The target was the cell division protein SepF from an unclassified Methanobrevibacter.

Target sequence: MITPEQSFYEIVLIRPKTLDDINYMVDQILEEKNPIIVDLSFLEKESEANFKLAGDKIRQMRTKYGAQALLLTRSEDKNLIILSPRKVKLVNKG

Starting binder sequence: METVTRVPVVVLPFRVDGEELDVLIDIFILVDPEGRRRIALRLEVGAKGRRVREFVYDILVDYDDDDNVVGRLRIFPDGSVELKRRRR

Predicted complex (target, then binder):
Amino acid sequence: MITPEQSFYEIVLIRPKTLDDINYMVDQILEEKNPIIVDLSFLEKESEANFKLAGDKIRQMRTKYGAQALLLTRSEDKNLIILSPRKVKLVNKG
Amino acid sequence: METVTRVPVVVLPFRVDGEELDVLIDIFILVDPEGRRRIALRLEVGAKGRRVREFVYDILVDYDDDDNVVGRLRIFPDGSVELKRRRR
């Protein structure tokens, strides 16, 4: 079935811990076409390999698929970004 | 007491009855008196200078549980919002 228009969007807040969580993040952008708020703090602290993988996936989505990424906030225990698919623009205006 | 670190506007494109419209989401980072961070979303629906409604939704960024998905907000073209929470 072809759905030329999205009838709704979802915004999920996720703190990825496993590879499956990283894949979910990617699927939201590439398949579901939803923006997603991602806290990278767990990967950054607990899994250097998966943190690097998540970063590589984000870079790939940005370069190959026109996805966008912006830092929302970073603190001692939080590293929140927002990712969006190409059609969902992120405008950084005050 | 509140700190706004960054305020991106998220532009959600919709097409309703052949008319293009956007739902705009302002994102704010709020810091409560205990130092906990919250994400506030303010939604504004508009097309060609038409504004429909504003809605503010707060997400407390707290990971006391093992839940990987904290909150899910579903946004419709009329500006209505459904909050979906993952149950433990």
């Amino acid at each position: 079935m072809i759905t030329p228009e999205q009838s709704f969007y979802e915004i999920v807040l996720i703190r990825p811990k496993t590879l499956d969580d990283i894949n979910y993040m990617v699927d939201q952008i590439l398949e579901e076409k939803n923006p997603i708020i991602v806290d990278l703090s767990f990967l950054e602290k607990e899994s250097e390999a998966n943190f690097k993988l998540a970063g590589d996936k984000i870079r790939q989505m940005r370069t190959k698929y026109g996805a966008q990424a912006l830092l929302l906030t970073r603190s001692e225990d939080k590293n929140l970004i927002i990712l969006s698919p190409r059609k969902v623009k992120l405008v950084n205006k005050g | 007491m509140e700190t706004v670190t960054r305020v991106p506007v998220v532009v959600l494109p919709f097409r309703v009855d052949g008319e293009e419209l956007d739902v705009l989401i302002d994102i704010f980072i709020l810091v409560d008196p205990e130092g906990r961070r919250r994400i506030a979303l303010r939604l504004e629906v508009g097309a060609k200078g038409r504004r429909v409604r504003e809605f503010v939704y707060d997400i407390l960024v707290d990971y006391d549980d093992d839940d990987n998905v904290v909150g899910r907000l579903r946004i419709f073209p009329d500006g209505s919002v459904e909050l979906k929470r993952r149950r433990r």

All structures and binding effects described here were computed rather than measured, and would need to be confirmed by experiment.

## Mutant 1: R74H

With R74H introduced, the predicted affinity of the binder for the target held steady. Binder R74 had lain against target F8 and formed a salt bridge with target E10. Histidine kept both partners, with a hydrogen bond replacing the salt bridge, which suggested that a full positive charge was unnecessary here. The starting design remained the incumbent.

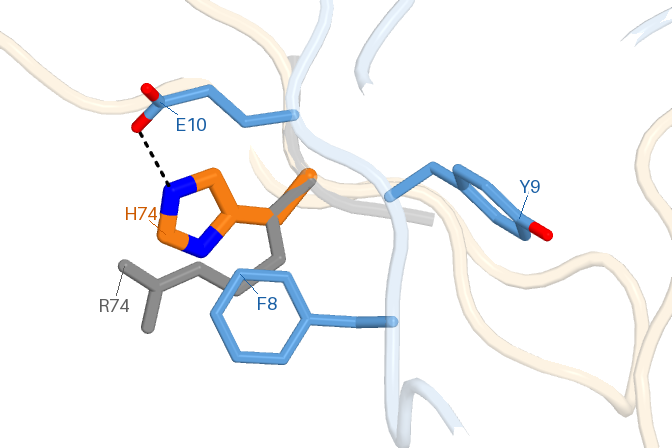
R74H beside target F8, Y9 and E10, with the old side chain in gray, the new one in orange and target residues in blue. Only one of the repeated predictions is pictured each time, with dashes for its possible hydrogen bonds; some don't hold up in repeat predictions, and the text doesn't count them.

## Mutant 2: R6E

With R6E, the modelled association with the target seemed to hold. Glutamate gave up the arginine's contact with target L72, while binder V7 reached that leucine and binder P8 reached target L70. These neighbours may have compensated. The swap was not retained.

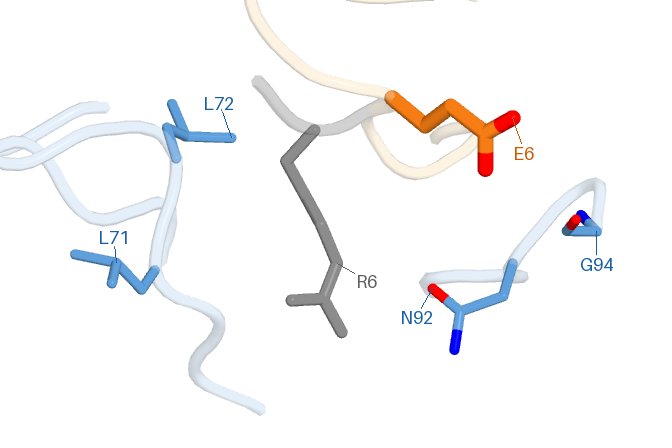
R6E with target L71, L72, N92 and G94.

## Mutant 3: V9G+I75V+F76Y

V9G+I75V+F76Y was predicted to be a probable wash. Binder positions 9 and 75 kept their backbone hydrogen bonds to target V91 and Y9, respectively, although the shorter V75 no longer reached target I11. Tyrosine took over the phenylalanine's contact with target F8. Preserved strand pairing and a preserved aromatic ring could explain the tolerance. The incumbent was unchanged.

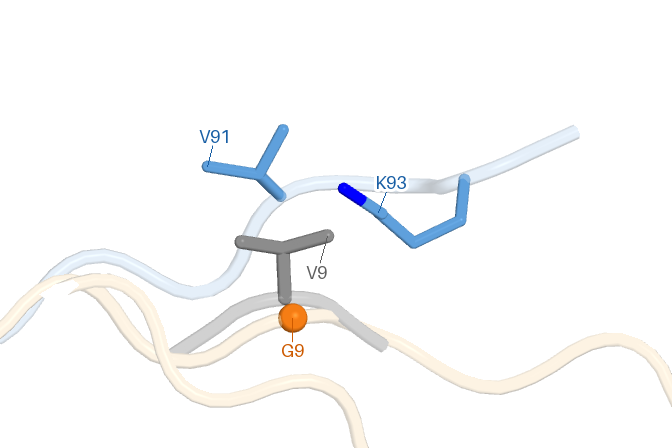
V9G with target V91 and K93.

## Mutant 4: V10Y

V10Y appeared to impair predicted binding. Binder V10, in the first strand, had rested against target P35 and L90. Tyrosine additionally reached target I82, S84 and V88, but binder L12 lost its contact with P35. The ring probably crowded a hydrophobic site better suited to valine, and the swap was dropped.

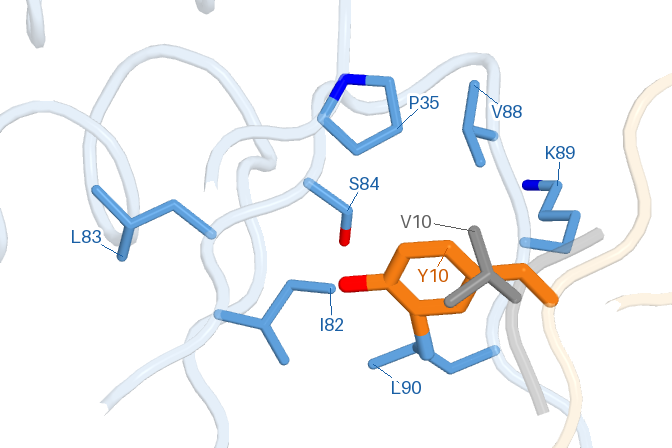
V10Y among target P35, I82, S84, V88 and L90.

## Mutant 5: R6N+F14H+N68D

With R6N+F14H+N68D introduced, predicted affinity fell sharply. In a binder loop, N68 had hydrogen-bonded to target D21; aspartate instead placed a negative charge beside that carboxylate. Binder N6 left target L72, whereas H14 stayed against target F8 and Y9. Charge repulsion was a plausible cause, though it was not tested separately. None of the swaps was kept.

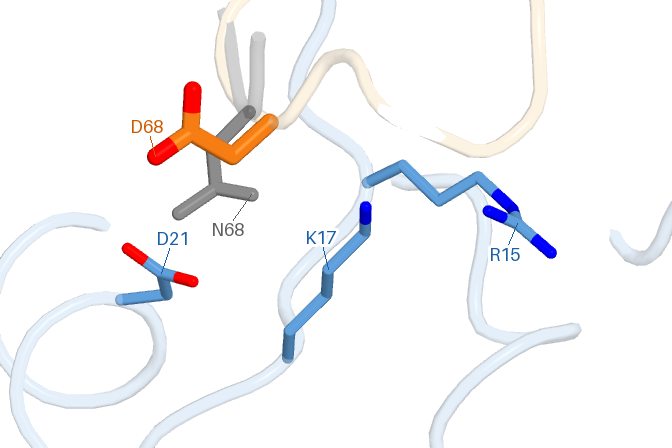
N68D near target R15, K17 and D21.

## Mutant 6: I75D

With I75D, the modelled association seemed to deteriorate severely, and the binder could not be placed reliably on the target. I75, in the binder's sixth strand, had paired with the backbone of target Y9 and leaned on target I11. Aspartate forms strands poorly and is costly to bury, which may explain why it was rejected where valine had been tolerated.

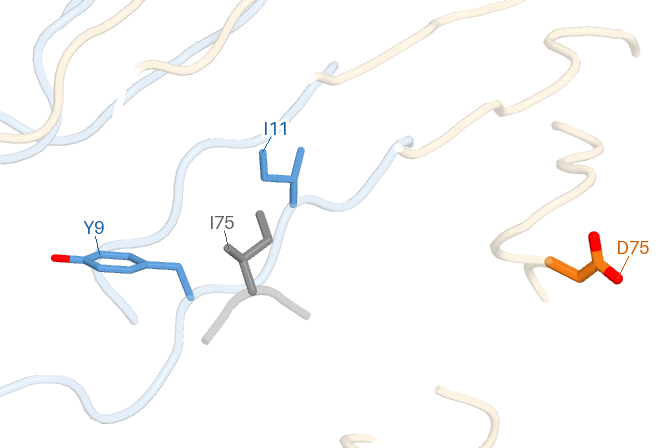
I75D laid onto the earlier design's pose, with target Y9 and I11.

## Mutant 7: F76I

F76I registered as a probable impairment of predicted binding. Isoleucine still touched target F8, while binder P8 shifted from target L72 to L70. Given the tolerance of tyrosine in mutant 3, a flat aromatic ring probably met F8 better than a branched aliphatic group did. The incumbent stood.

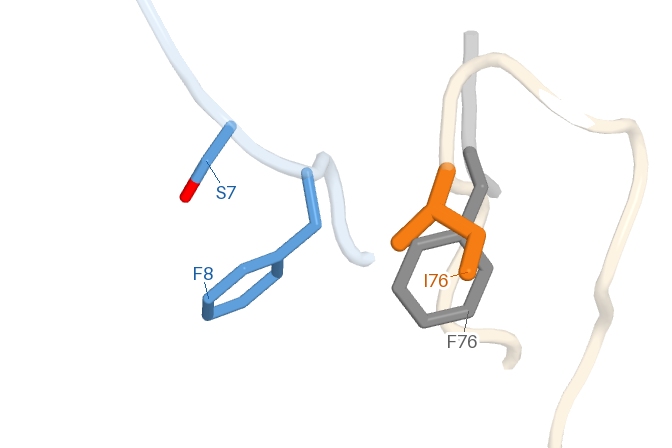
F76I beside target S7 and F8.

## Mutant 8: V9L+P13N+F76I

V9L+P13N+F76I appeared to impair predicted binding greatly. The binder's first strand slipped in register: position 9 paired with target K93 instead of V91, and V11 with target V91 instead of K89. Binder N13 paired with K89, abandoning the proline's contacts with target Y9, K87 and V88, and binder I76 only grazed target S7 and F8. The slippage could not be assigned to one swap, and all were discarded.

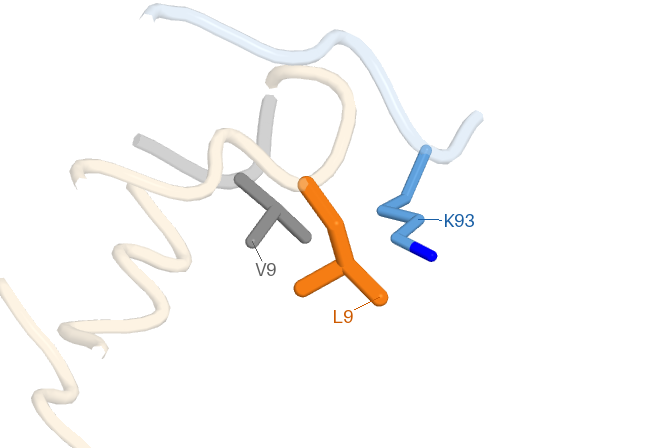
V9L near target K93, with the old binder laid onto the new pose.

## Mutant 9: L73T

With L73T introduced, predicted affinity was essentially unchanged. Binder position 73 engaged the target through a backbone hydrogen bond to I11, which threonine preserved in this background. The swap was not carried forward.

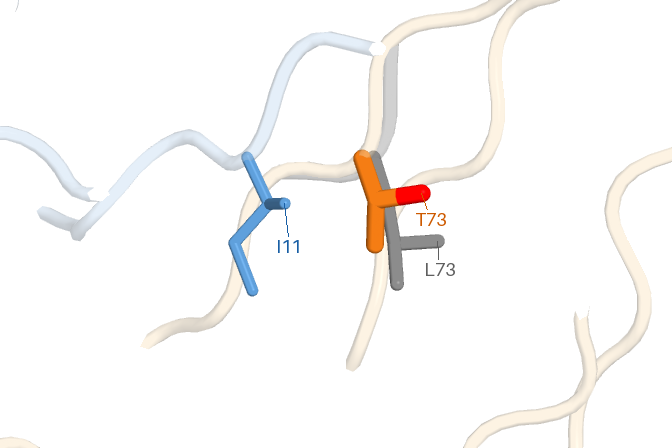
L73T opposite target I11.

## Mutant 10: P8V

With P8V, the modelled association seemed to improve. Binder P8 had touched target L72, whereas valine covered both L70 and L72. Nearby, binder R6 gained a hydrogen bond to the backbone of target G94, and binder V7 met target K93. Unlike proline, valine has a backbone NH and favors strands, so it probably helped this segment lie along the target's C-terminal strand. This mutant became the incumbent.

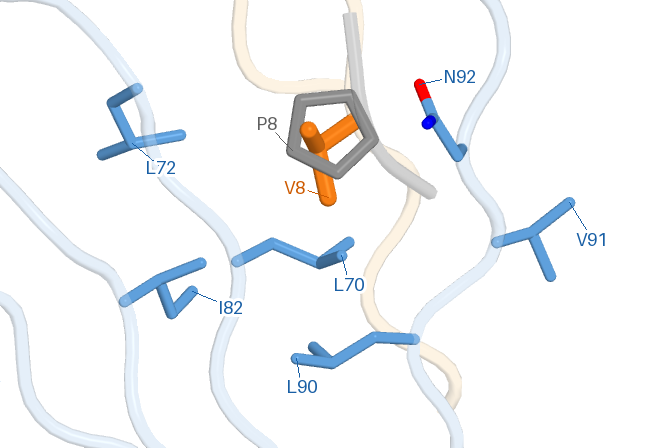
P8V among target L70, L72, I82, L90, V91 and N92.

## Mutant 11: R72Q

R72Q, made on the new incumbent, was a probable wash in the predictions. Binder R72 had lain across target E10 and V12. Glutamine stayed against V12 and hydrogen-bonded to E10, suggesting that a neutral polar side chain served as well. Arginine was retained.

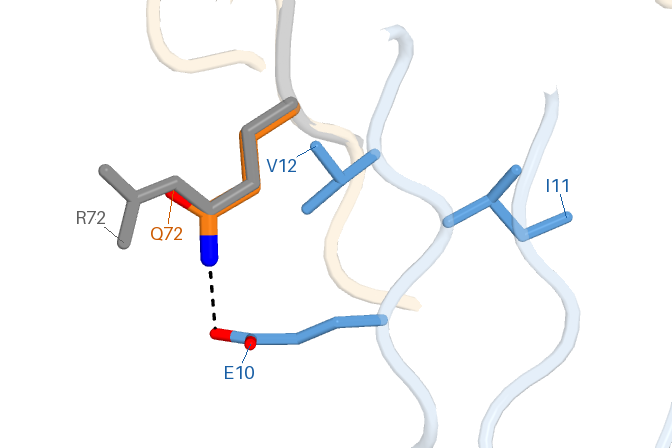
R72Q beside target E10, I11 and V12.

## Mutant 12: R15K

R15K appeared to have no effect on predicted binding. At the end of the binder's first strand, lysine touched target E5 as arginine had, preserving a long, positively charged side chain near the acid. The incumbent was unchanged.

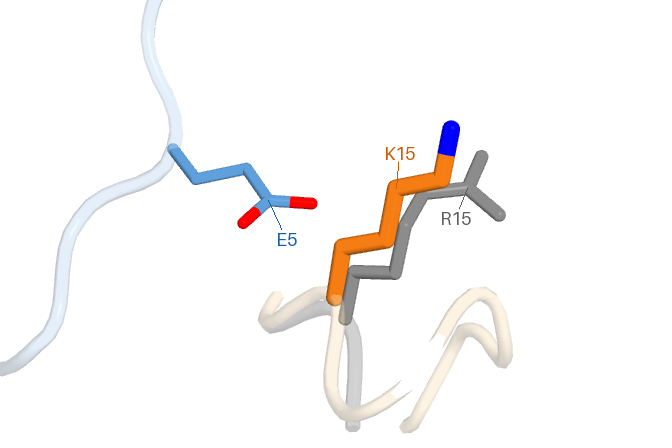
R15K near target E5.

## Mutant 13: F14Q+I29V+D65A

With F14Q+I29V+D65A introduced, predicted affinity fell. Binder F14 had contacted target F8 and Y9, but glutamine kept only Y9, and binder P13 also lost its side-chain contact with that tyrosine. Binder V29 still met target L72 and T73, and A65 kept a backbone hydrogen bond to target K17. Loss of the aromatic ring was a likely but unisolated cause. The swaps were dropped.

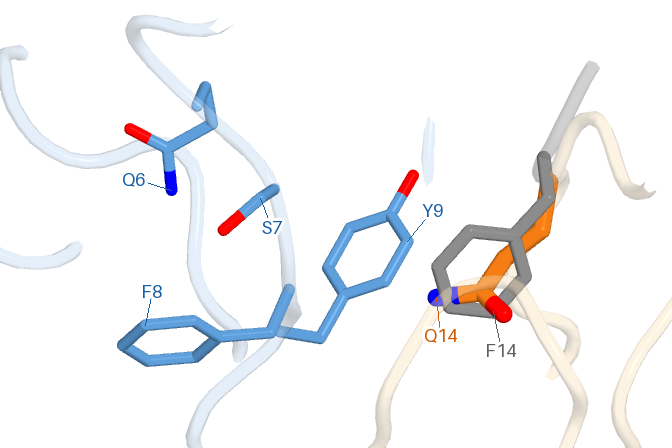
F14Q with target Q6, S7, F8 and Y9.

## Mutant 14: L73T

With L73T, now in the P8V background, the modelled association seemed to deteriorate severely. No dependable binding arrangement emerged, so the backbone bond to target I11 could not be assessed. The contacts did not explain the contrast with mutant 9, which made the earlier tolerance of threonine doubtful as a general rule. Leucine was retained.

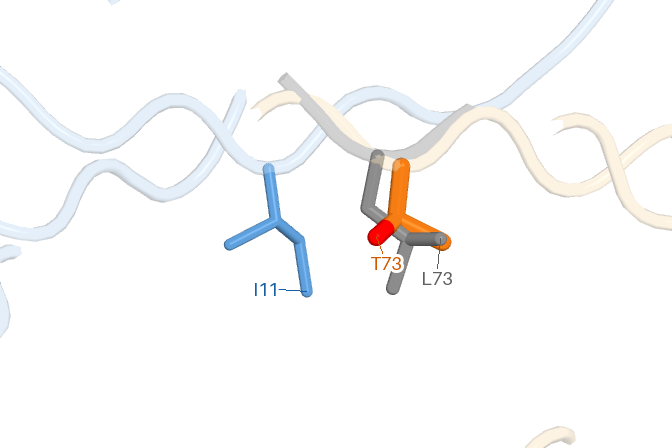
L73T with target I11.

## Mutant 15: P13L+R37H+Y63N

P13L+R37H+Y63N was predicted to be a probable, and large, impairment. Binder L13 kept a backbone hydrogen bond to target Y9 but lost the proline's snug contacts with target Y9, K87 and V88. Binder H37 lacked the arginine's hydrogen bond to target T73. Binder Y63 had bonded to target D39 and lain against target R15 and K78, whereas asparagine merely brushed R15. Any of these losses could have contributed, and the incumbent stood.

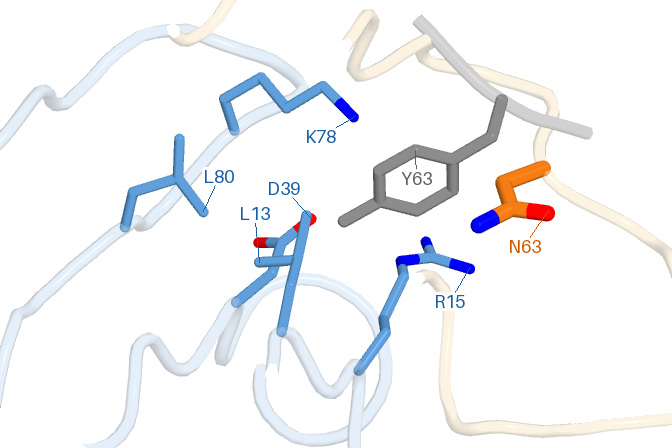
Y63N near target L13, R15, D39, K78 and L80.

## Mutant 16: V9D+L12N+N68Y

V9D+L12N+N68Y appeared to weaken predicted binding markedly. Binder D9 formed a salt bridge with target K93 but lost its backbone pairing with target V91. Binder N12 relinquished the leucine's contacts with target P35 and V88. Binder Y68 lay against target I14 and D21 without the asparagine's hydrogen bonds to target R15 and D21. The new salt bridge apparently could not offset these losses, and the mutant was discarded.

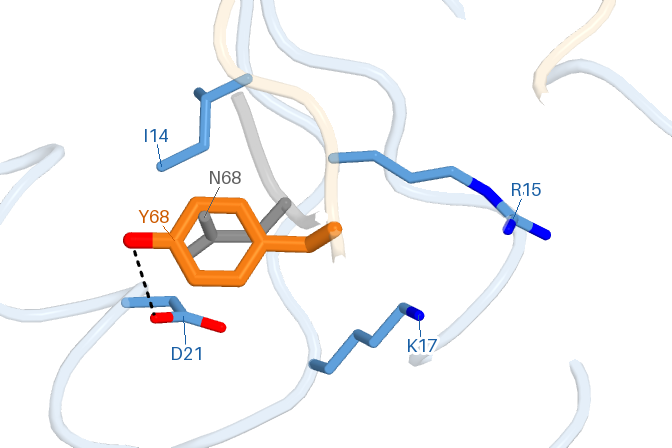
N68Y with target I14, R15, K17 and D21.

## Mutant 17: V70A+R72M+F76I

With V70A+R72M+F76I introduced, predicted affinity declined. Binder A70 still paired with target L13, and M72 still covered target E10 and V12, but I76 made only glancing contact with target S7 and F8. F76I had been unfavorable alone and may have accounted for the decline, although the other swaps could not be cleared. None was kept.

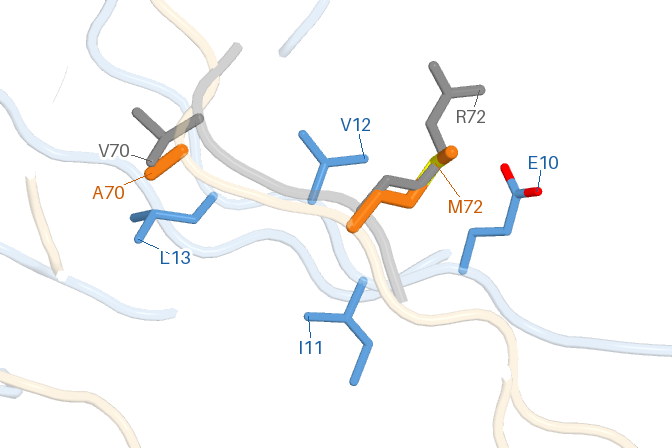
R72M and V70A along target E10, I11, V12 and L13.

## Mutant 18: V7Q+G71F+I75V

With V7Q+G71F+I75V, the modelled association seemed to improve greatly. Binder Q7 preserved the valine's backbone bonds to target K93 and G94, and V75 stayed paired with target Y9 while losing contact with target I11. Binder G71 had offered only its backbone to target L13; phenylalanine added a ring against that leucine, which binder I39 and V61 now also touched. This hydrophobic cluster was a plausible source of the gain, but no swap was tested alone. All three entered the incumbent.

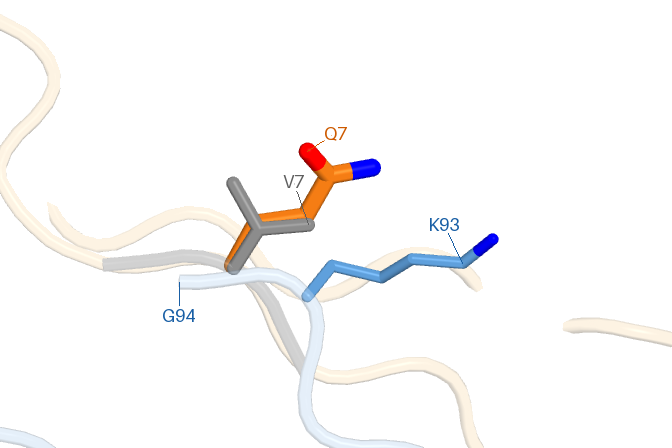
V7Q beside target K93 and G94.

## Mutant 19: T5I+Y63L+F76Y

T5I+Y63L+F76Y was a probable impairment by prediction. Binder I5 scarcely reached target T73, and Y76 remained against target F8. Binder L63 met target K78 and L80 but lost the tyrosine's hydrogen bond to target D39 and its contact with target R15. Binder I39 and V61 also withdrew from target L13. The pattern pointed to Y63L without isolating it, and the swaps were dropped.

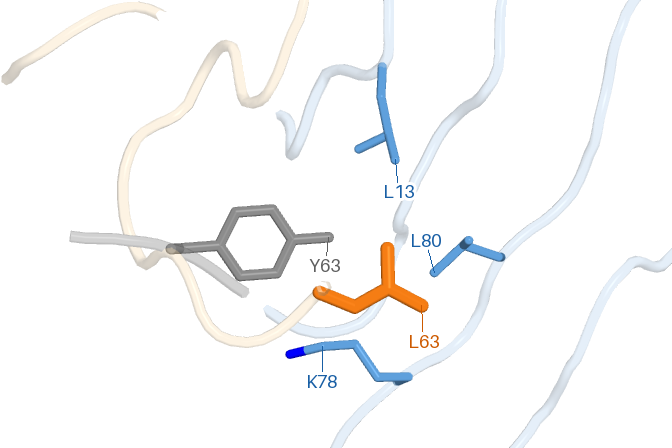
Y63L near target L13, K78 and L80, with the old binder laid onto the new pose.

## Final design and target preferences

The best design was mutant 18, which carried V7Q+P8V+G71F+I75V. It was predicted to bind far better than the starting design, with a confidently modelled interface.

Final binder sequence: METVTRQVVVVLPFRVDGEELDVLIDIFILVDPEGRRRIALRLEVGAKGRRVREFVYDILVDYDDDDNVVFRLRVFPDGSVELKRRRR

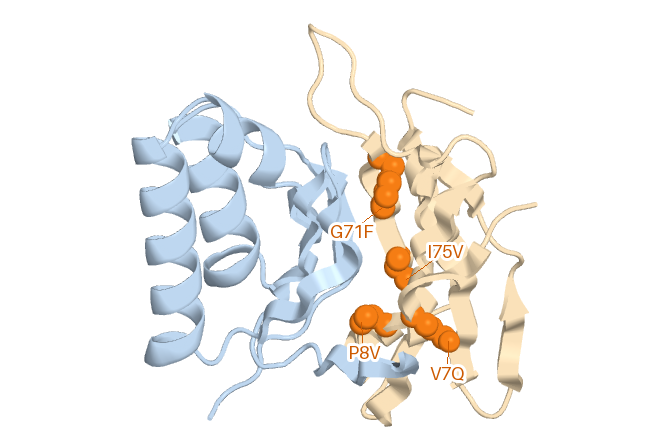
The final complex, with the target in pale blue, the binder in pale orange and side chains differing from the start as orange spheres.

The predictions favored a binder that paired with two target strands: binder positions 7, 9 and 11 along target K89 to G94, and binder positions 68 to 75 along target Y9 to R15. On the first strand, they favored compact hydrophobic side chains, with valine at 8 against target L70 and L72 and valine at 10 against target P35 and L90. Binder L12 and P13, near target Y9 and V88, were replaced only in combinations that fared much worse.

Aromatic rings appeared to suit binder positions 14 and 76, beside target F8, and probably position 71, over target L13. Position 75 accepted isoleucine or valine. Among polar contacts, the predictions supported keeping binder Y63 against target D39 and binder N68 against target D21, though this evidence came from combined swaps. Binder positions 6, 15, 72 and 74 each tolerated another polar residue.

The predictions disfavored proline at binder position 8, tyrosine at 10, aspartate at 75, isoleucine at 76 and, in the P8V background, threonine at 73. They also argued, less directly, against an acid facing target D21 and against changes that shifted the strand register.